Designing a minibinder against a bacterial ChrR-like cupin protein

The site on this bacterial ChrR-like cupin domain-containing protein posed a mixed chemical problem. A greasy helix rich in leucine and alanine lay near strands and loops bearing charged side chains and exposed backbone, so the 88-residue helical minibinder faced both nonpolar and polar surfaces. All structures and binding effects described here were predicted, not measured.

Target sequence: MKKLLTLAALIALAGSALAQDAVTMVKPDALTWKDSPNIPKGGQIAVLVGDPTKAGSVVVQRVKLPPNYKVPPHTHPYAETVTVISGSVGFGMGEQFDSTKGEVMKAGALQALPAKHAHYVWTGNEEGILQVQFIGPGGIDYINPADDPRKKTQ

Starting binder sequence: SKEDELEQLKKELIKTLRQVHLVKGFYRYNYGPEADLVHEDPEFQALVKKARELFARLEKVAREIDPGDKEAEAVLAESKRLMEAQLQ

The two are predicted to dock like this:
Amino acid sequence: MKKLLTLAALIALAGSALAQDAVTMVKPDALTWKDSPNIPKGGQIAVLVGDPTKAGSVVVQRVKLPPNYKVPPHTHPYAETVTVISGSVGFGMGEQFDSTKGEVMKAGALQALPAKHAHYVWTGNEEGILQVQFIGPGGIDYINPADDPRKKTQ
Amino acid sequence: SKEDELEQLKKELIKTLRQVHLVKGFYRYNYGPEADLVHEDPEFQALVKKARELFARLEKVAREIDPGDKEAEAVLAESKRLMEAQLQ
């Protein structure tokens, strides 16, 4: 059976960072949102593609930002594109949070950021959803260590 | 046909296993490589159950196409071993 000869290889490849060959359709209401200790409490992440722990993996994830939410100034080890999927989301550049600077962007807007470029994010009175694409490995480094939710006592 | 059904089951299984790895990767990245936390996730539990159900159906269809084929049985056995290792 020729179609069975590849089954074991396909199963082994399913866990590979290079296994980008599956055709997928992602509908917004089918996403599974999970809390993340890497961002302030209330933000949620859905990983759609890839493994953020793996060097070379193409990663696509979405971030759900509740209303009146802030991600303090931070950097990533990767270059990224960030697309506003829904709502309105503020983007600012630099090492000091200031929502009066930067720009509020609506669905369809895209921002490209170089690796290690400091930025911050906020929402107004409504939820925002971002899509983030990068090449792994992932990471987040807060400019001010006091802002790092991973270092805060709960 | 049986061959079409087999191909569809194979695709659904691979898609399910990719989702297993997405959830495992999420936990490794966000919470570290610690065991057992992913196993408490209802989504992960449902994906494991679905993968096993798909594989059982795939075995049945494969055996209907090639009853008693020793090479097919060897592929099925190795495939099951690989799948179960990934579901841990």
């Amino acid at each position: 059976m020729k179609k069975l000869l590849t089954l074991a290889a396909l199963i082994a490849l399913a866990g590979s960072a290079l296994a980008q060959d599956a055709v997928t359709m992602v509908k917004p209401d089918a996403l599974t949102w999970k809390d993340s200790p890497n961002i302030p409490k209330g933000g949620q992440i859905a990983v759609l593609v890839g493994d953020p722990t793996k060097a070379g993996s193409v990663v696509v994830q979405r971030v759900k930002l509740p209303p009146n939410y802030k991600v303090p100034p931070h950097t990533h080890p990767y270059a990224e594109t960030v697309t506003v999927i829904s709502g309105s989301v503020g983007f600012g550049m630099g090492e000091q949070f200031d929502s009066t600077k930067g720009e509020v962007m609506k669905a369809g807007a895209l921002q490209a950021l170089p690796a290690k470029h400091a930025h911050y994010v906020w929402t107004g009175n409504e939820e925002g959803i971002l899509q983030v694409q990068f090449i792994g490995p992932g990471g987040i480094d807060y400019i001010n260590p006091a802002d790092d939710p991973r270092k805060k006592t709960q | 046909s049986k061959e079409d059904e087999l191909e569809q089951l194979k695709k659904e299984l691979i898609k399910t296993l990719r989702q297993v790895h997405l959830v495992k990767g999420f936990y490794r990245y966000n919470y570290g490589p610690e065991a057992d936390l992913v196993h408490e996730d209802p989504e992960f539990q449902a994906l494991v159950k679905k993968a096993r159900e798909l594989f059982a159906r795939l075995e049945k269809v494969a055996r209907e196409i090639d009853p008693g084929d020793k090479e097919a049985e060897a592929v099925l056995a190795e495939s099951k071993r690989l799948m179960e290792a990934q579901l841990q």

In each round, a script made substitutions in the working design, the best binder so far, and the variant was compared with it.

Round 1 tested Arg18→Lys/Phe26→Ser/Asp41→Asn/Leu76→Val. Phe26 had rested on target Lys34, Ile45 and Val47, and Asp41 had formed a salt bridge with that lysine, while Arg18 and Leu76 only grazed the target. Predicted affinity decreased sharply, and the starting design stayed. No reliable pose emerged, but removing both an aromatic ring and a charge partner from around target Lys34 was a plausible cause.

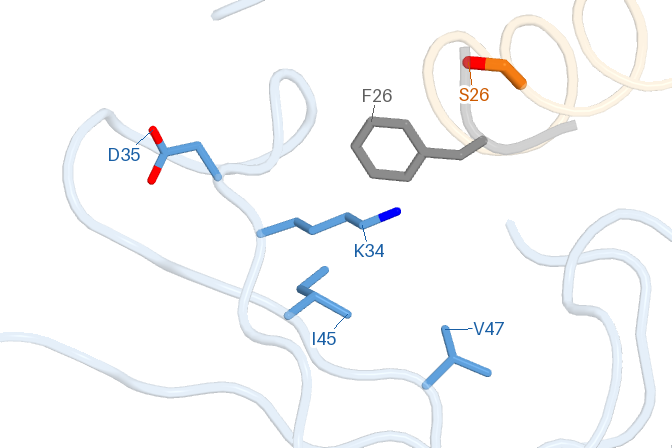
Phe26→Ser beside target Lys34, Ile45 and Val47, with the old side chain gray, the new one orange and target residues blue. The close-ups each come from a single predicted structure, whose polar contacts are dashed; a bond that most other predictions lack is treated as absent in the text.

Round 2 introduced Glu7→Asp/Lys10→Met. Glu7 had only brushed target Lys3, while Lys10 hydrogen-bonded to that residue's backbone and lay against target Leu7. Predicted affinity increased, and the variant became the working design. Asp7 formed a salt bridge with target Lys3, and Met10 covered target Lys3, Leu4 and Leu7. An acid and a nonpolar chain probably suited this positively charged, greasy end of the helix, though their contributions were not separated.

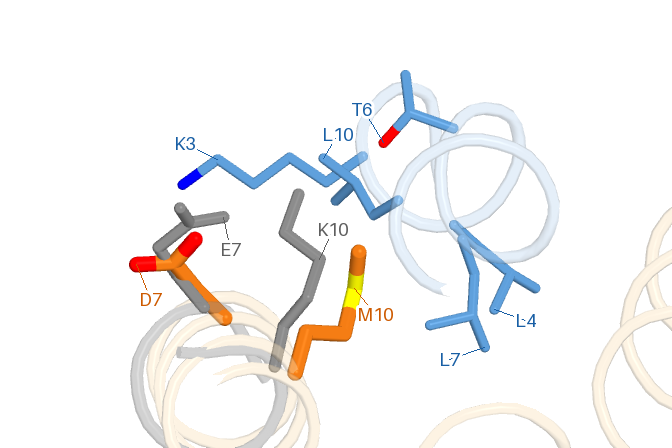
Lys10→Met and Glu7→Asp near target Lys3, Leu4 and Leu7.

Round 3 combined Met10→Gln/Asn30→Tyr/Ala46→Lys/Ser79→Ala. Met10 had covered target Lys3, Leu4 and Leu7, Asn30 had hydrogen-bonded to target Ser36 and Asn38, and Ser79 had touched target Leu7 and bonded to the backbone of target Ala8. Ala46 had no stable contact. The result was a large decrease in predicted affinity, and the set was dropped. The complex could not be modelled confidently, so the loss of small hydrogen-bonding side chains was only one possible explanation.

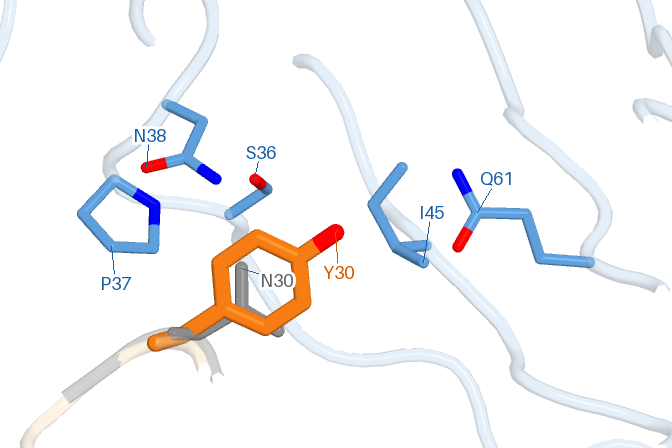
Asn30→Tyr near target Ser36, Pro37 and Asn38.

In round 4, Arg28→Ala/Tyr31→Glu replaced an arginine paired with target Asp51 and a tyrosine that lay on target Pro37 and hydrogen-bonded to the backbone of target Asp35. Predicted affinity decreased steeply, leaving the working design unchanged. The pose was uncertain, but alanine could not form a salt bridge, and glutamate may have brought unwelcome negative charge near the target's aspartates.

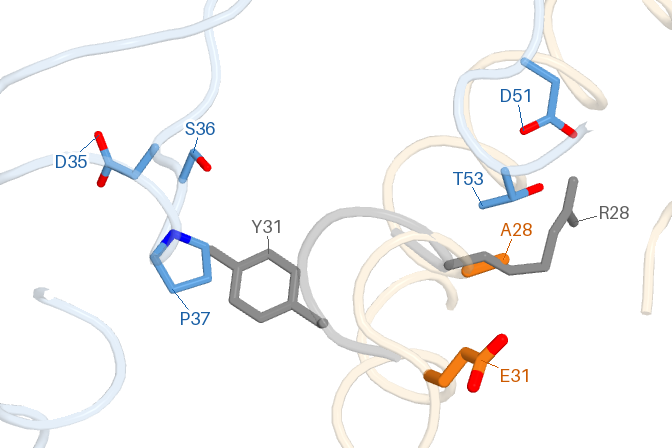
Tyr31→Glu and Arg28→Ala, overlaid on the earlier design's pose, with target Asp35, Pro37 and Asp51.

Round 5 tried Asp66→Tyr/Glu78→Lys. Asp66 had touched target Met1, and Glu78 had skimmed target Ala8. Predicted affinity decreased, and the pair was set aside. Tyr66 met target Lys3 and Leu7, and Lys78 reached target Ile11, but the binder shifted and its Asp7 lost the salt bridge to target Lys3. The new contacts apparently did not compensate for that rearrangement.

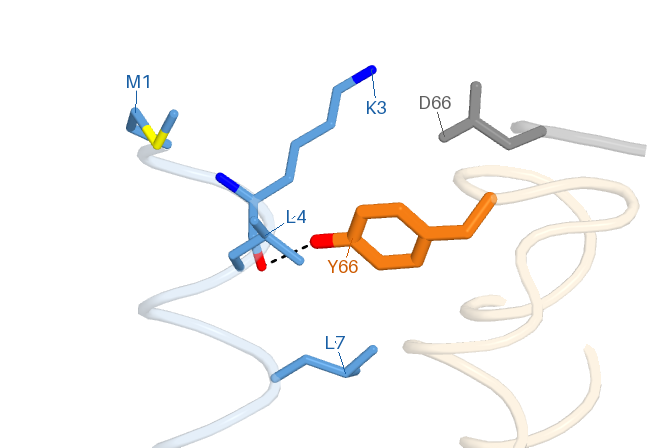
Asp66→Tyr among target Met1, Lys3, Leu4 and Leu7.

Round 6 brought Asp7→Pro/Ala62→Glu/Glu71→Leu/Val75→Ala. Asp7 had paired with target Lys3, while the other residues lay against target Leu4 (Ala62), Leu5 (Glu71) or both (Val75). This set also decreased predicted affinity and was discarded. Pro7 lost the salt bridge, Leu71 made no lasting contact, and Glu62 and Ala75 touched only target Leu4. Thinner cover over the leucines and the missing charge pair probably contributed, as may a proline within a helix.

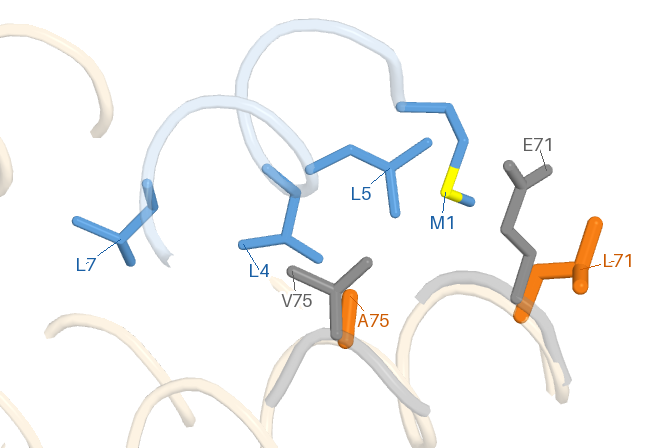
Val75→Ala and Glu71→Leu near target Leu4 and Leu5.

Round 7 tested Glu34→Lys/Asp66→Tyr/Lys80→Glu. Of the old residues, only Asp66 had a steady contact, with target Met1. An increase in predicted affinity made this the working design. Tyr66 settled against target Lys2 and Leu4, and the binder's Asp69 and Glu71 gained salt bridges to that lysine. The binder's Lys34 and Glu80 stayed clear of the target. Since the same tyrosine had appeared in round 5, any benefit from it seemed to depend on the accompanying substitutions and the pose.

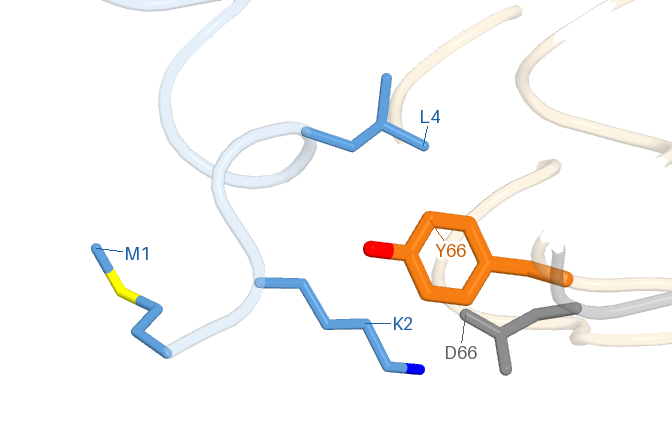
Asp66→Tyr beside target Met1, Lys2 and Leu4.

In round 8, Arg18→Gln/Asp41→Asn altered a residue resting on target Ala14 and an acid paired with target Lys34. Predicted affinity decreased greatly, and neither substitution was kept. Gln18 still touched target Ala14, but Asn41 had no steady partner, and the binder's Tyr31 lost its backbone hydrogen bond. Asparagine has nearly the shape of aspartate without the charge, so the broken salt bridge was the likelier cause.

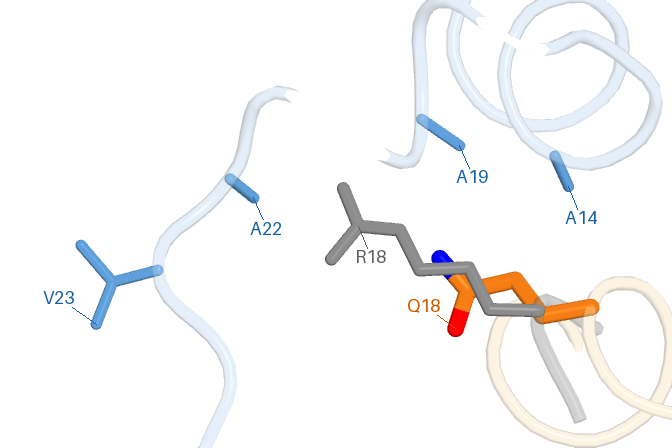
Arg18→Gln near target Ala14, Ala19 and Ala22.

Round 9 combined His21→Asn/Val61→Leu/Ala85→Pro/Leu87→Phe. His21 had lain against target Ala14 and Gly15, and the others had no regular contact. Predicted affinity increased, and all four substitutions were carried forward. Asn21 stayed on target Gly15 and added a hydrogen bond to the backbone of target Ala14, where small residues plausibly left room for a compact amide. Leu61, Pro85 and Phe87 remained off the interface, though indirect effects could not be excluded.

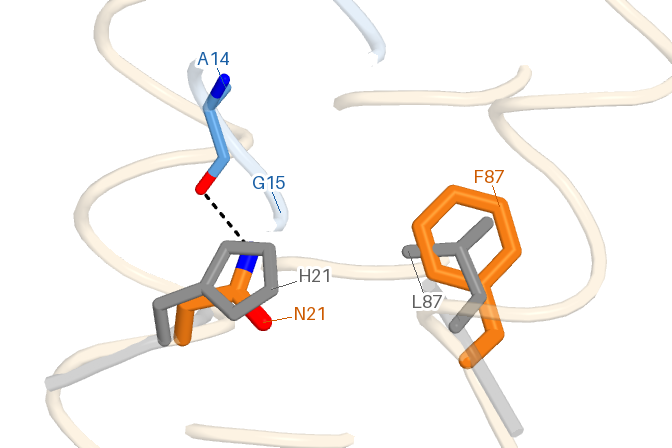
His21→Asn and Leu87→Phe, shown with target Ala14 and Gly15.

Round 10 made Ile14→Ala/Leu58→Met. Ile14 had sat against target Leu10 and Ile11, and Leu58 against target Leu7. A large decrease in predicted affinity left the working design in place. The pose moved, bringing Ala14 to target Leu13 and Met58 to target Leu10, and the binder's Asp7 and Met10 lost target Lys3. The branched side chains had probably helped hold the target helix in register.

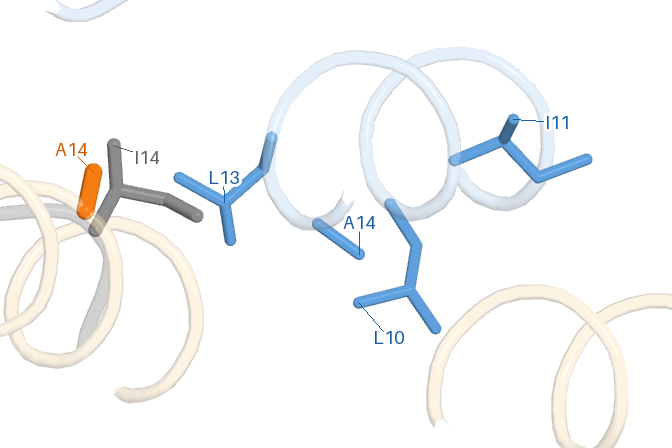
Ile14→Ala near target Leu10, Ile11 and Leu13.

Round 11 tried Leu17→Asn/Ser79→Leu. Leu17 had covered target Ile11 and Ala14, while Ser79 had touched target Leu7 and bonded to the backbone of target Ala8. Again predicted affinity decreased sharply, and the variant was dropped. In a shifted pose, Asn17 lacked a stable contact and Leu79 met target Ala14. Asparagine likely matched the greasy surface poorly, and leucine could not supply serine's hydrogen bond.

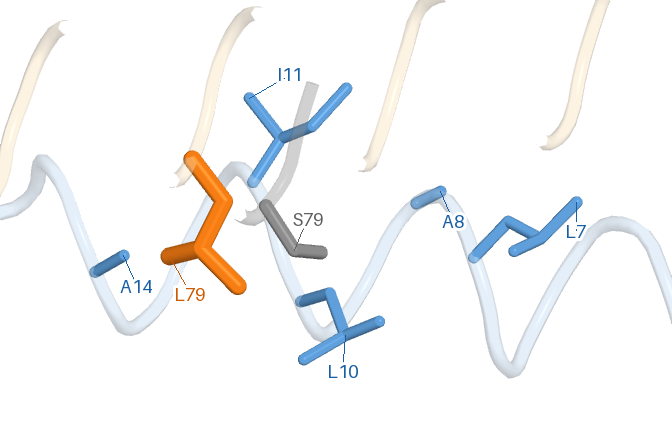
Ser79→Leu along target Leu7, Ala8, Ile11 and Ala14.

Round 12 introduced Phe26→Tyr/Leu82→Pro. Phe26 had occupied the patch of target Lys34, Ile45 and Val47, and Leu82 had rested on target Ala8. The pair was discarded after a steep decrease in predicted affinity. No trustworthy pose was available. The added hydroxyl may have fitted the patch badly, or proline may have disrupted the binder's fourth helix.

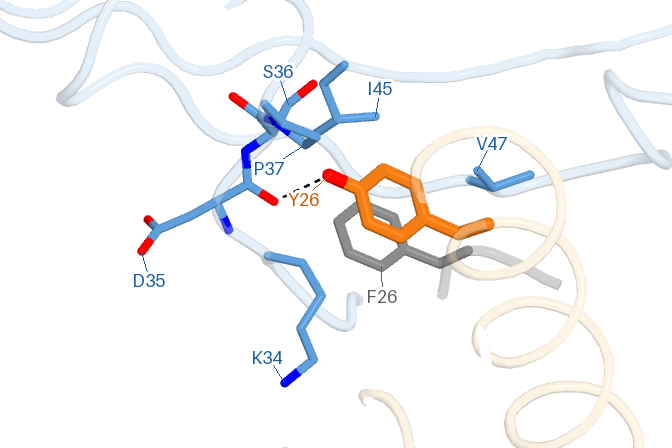
Phe26→Tyr beside target Lys34, Ile45 and Val47.

In round 13, Arg57→Lys/Ser79→Ala changed an arginine with no steady contact and the serine that lay by target Leu7 and bonded to the backbone of target Ala8. Predicted affinity decreased greatly, so the working design stood. Lys57 stayed off the target, Ala79 touched target Leu10, and the binder's Tyr66, Asp69 and Glu71 all lost target Lys2. With the other substitution so conservative, the result suggested that serine's hydroxyl helped position the target helix.

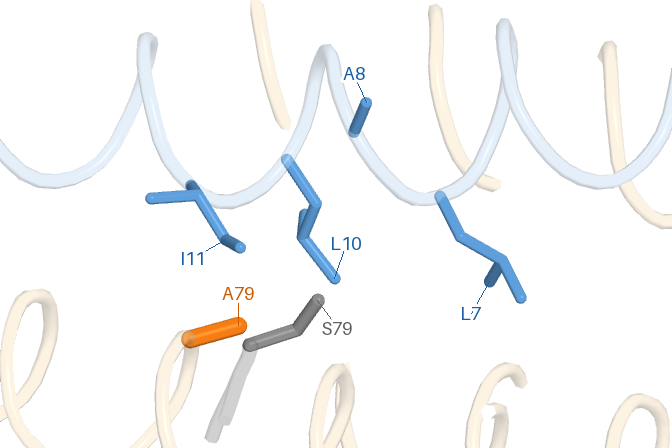
Ser79→Ala near target Leu7, Ala8 and Leu10.

Round 14 tested Asp7→Glu/Met10→Gln/Leu22→Lys/Asn30→Tyr. Asp7 had paired with target Lys3, and Met10 had covered target Lys3, Leu4 and Leu7. Leu22 had lain on target Val47, Leu48 and Val49, and Asn30 had bonded to target Ser36 and Asn38. Predicted affinity decreased by a wide margin, and nothing was retained. Glu7 kept the salt bridge, but Gln10 held only target Leu7 and Lys22 hardly reached the strand. Tyr30 found target Pro37, Asn38, Ile45 and Gln61, while the binder's Arg28 lost target Asp51. Polar side chains on greasy surfaces and a bulky ring in the loop probably shared the cost.

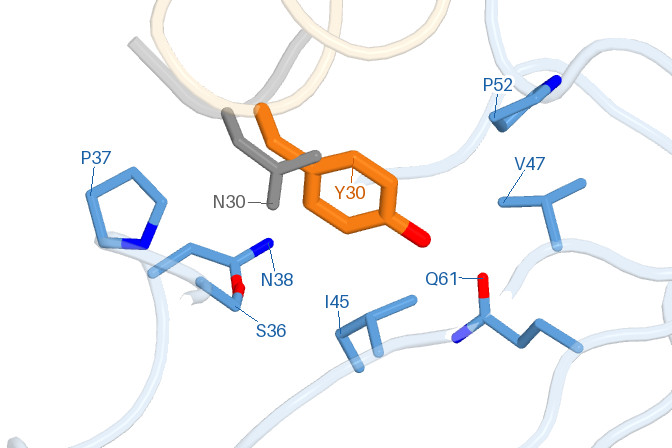
Asn30→Tyr among target Ser36, Pro37, Asn38, Ile45 and Gln61.

Round 15 paired Leu58→Ile/Asp69→Tyr. Leu58 had touched target Leu7, and Asp69 had formed a salt bridge with target Lys2. These substitutions sharply decreased predicted affinity and were dropped. The binder shifted, leaving Ile58 without a steady contact and Tyr69 just grazing target Leu7. The lost charge pair, the differently branched side chain, or both may have unseated the helix.

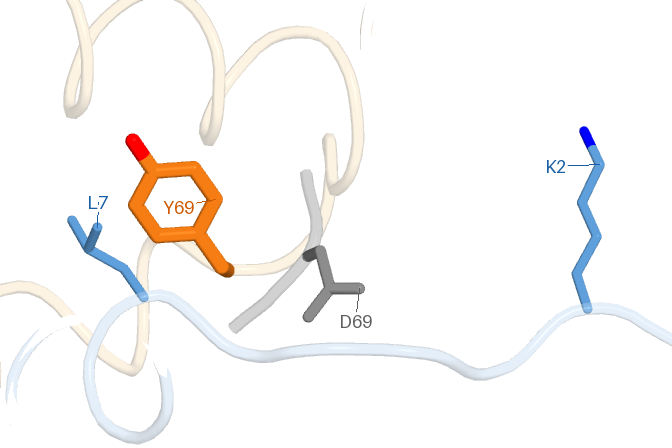
Asp69→Tyr with target Lys2 and Leu7.

Round 16 made Arg28→Glu/Asp41→Gln, at residues that had formed salt bridges with target Asp51 and Lys34, respectively. A large decrease in predicted affinity followed, and the working design was kept. Neither new residue held a contact, and the binder's Leu22 came off the target strand. Glu28 likely repelled target Asp51, while neutral Gln41 could not balance the lysine.

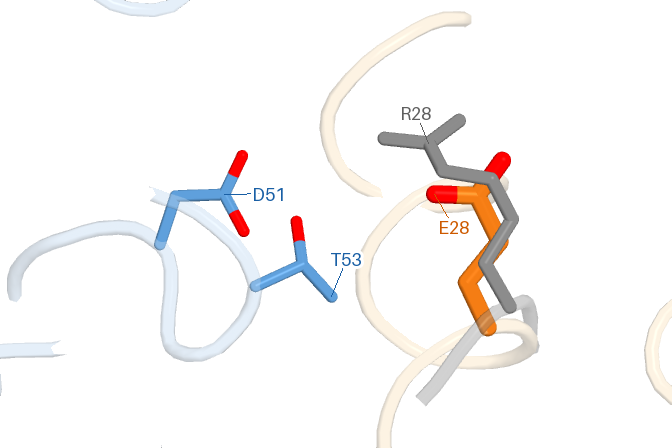
Arg28→Glu near target Asp51 and Thr53.

Round 17 combined Leu22→Phe/Leu58→Tyr/Glu71→Lys/Leu82→Tyr. Leu22 had lain on target Val47, Leu48 and Val49, Leu58 on target Leu7, and Leu82 on target Ala8. Glu71 had paired with target Lys2 and touched target Leu5. Predicted affinity decreased steeply, and the set was discarded. The pose was unreliable, but the rings may have crowded spaces that suited leucine, and Lys71 may have repelled target Lys2.

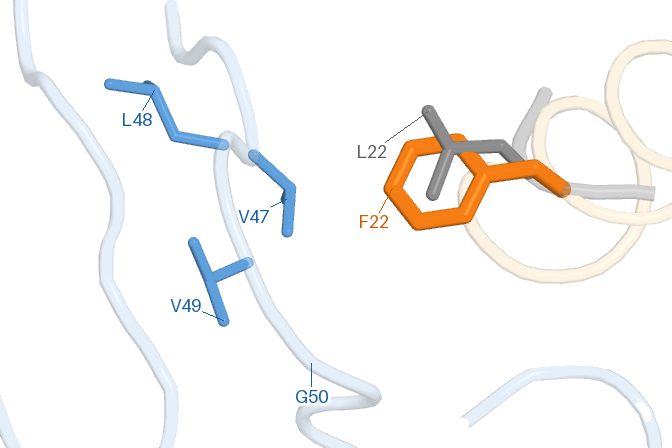
Leu22→Phe beside target Val47, Leu48 and Val49.

The best design overall came from round 9 and carried Glu7→Asp/Lys10→Met/His21→Asn/Glu34→Lys/Val61→Leu/Asp66→Tyr/Lys80→Glu/Ala85→Pro/Leu87→Phe. Its predicted affinity was far higher than that of the start, and its interface was modelled with confidence.

Final binder sequence: SKEDELDQLMKELIKTLRQVNLVKGFYRYNYGPKADLVHEDPEFQALVKKARELFARLEKLAREIYPGDKEAEAVLAESERLMEPQFQ

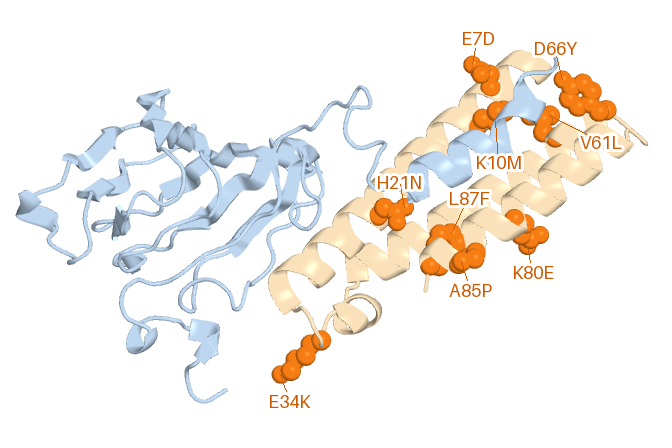
The final complex, with the target pale blue, the binder pale orange and side chains that differ from the start as orange spheres.

Because substitutions always came in groups, the preferences at single positions remained inferences. Along the target's greasy helix, the predictions favored aliphatic side chains at binder positions 10, 14, 17, 58, 75 and 82, with small polar Asn21 and Ser79 bonding to its backbone. At the helix's start, they favored acids at binder positions 7, 69 and 71 facing target Lys3 and Lys2, with Tyr66 fitting in the right context.

On the strands and loops, the predictions favored the binder's Leu22 and Phe26 over the nonpolar patch around target Val47, Arg28 opposite target Asp51, and Asp41 opposite target Lys34. The binder's Asn30 and Tyr31 supplied hydrogen bonds to the target loop from Asp35 to Asn38, while its Tyr27, Tyr29 and Glu43 also made contacts but were never varied. The predictions argued against neutralizing or reversing paired charges, shrinking the nonpolar contacts or making them polar, swapping interface leucines for rings, removing the hydroxyl of binder Ser79, and putting proline at helical contact positions.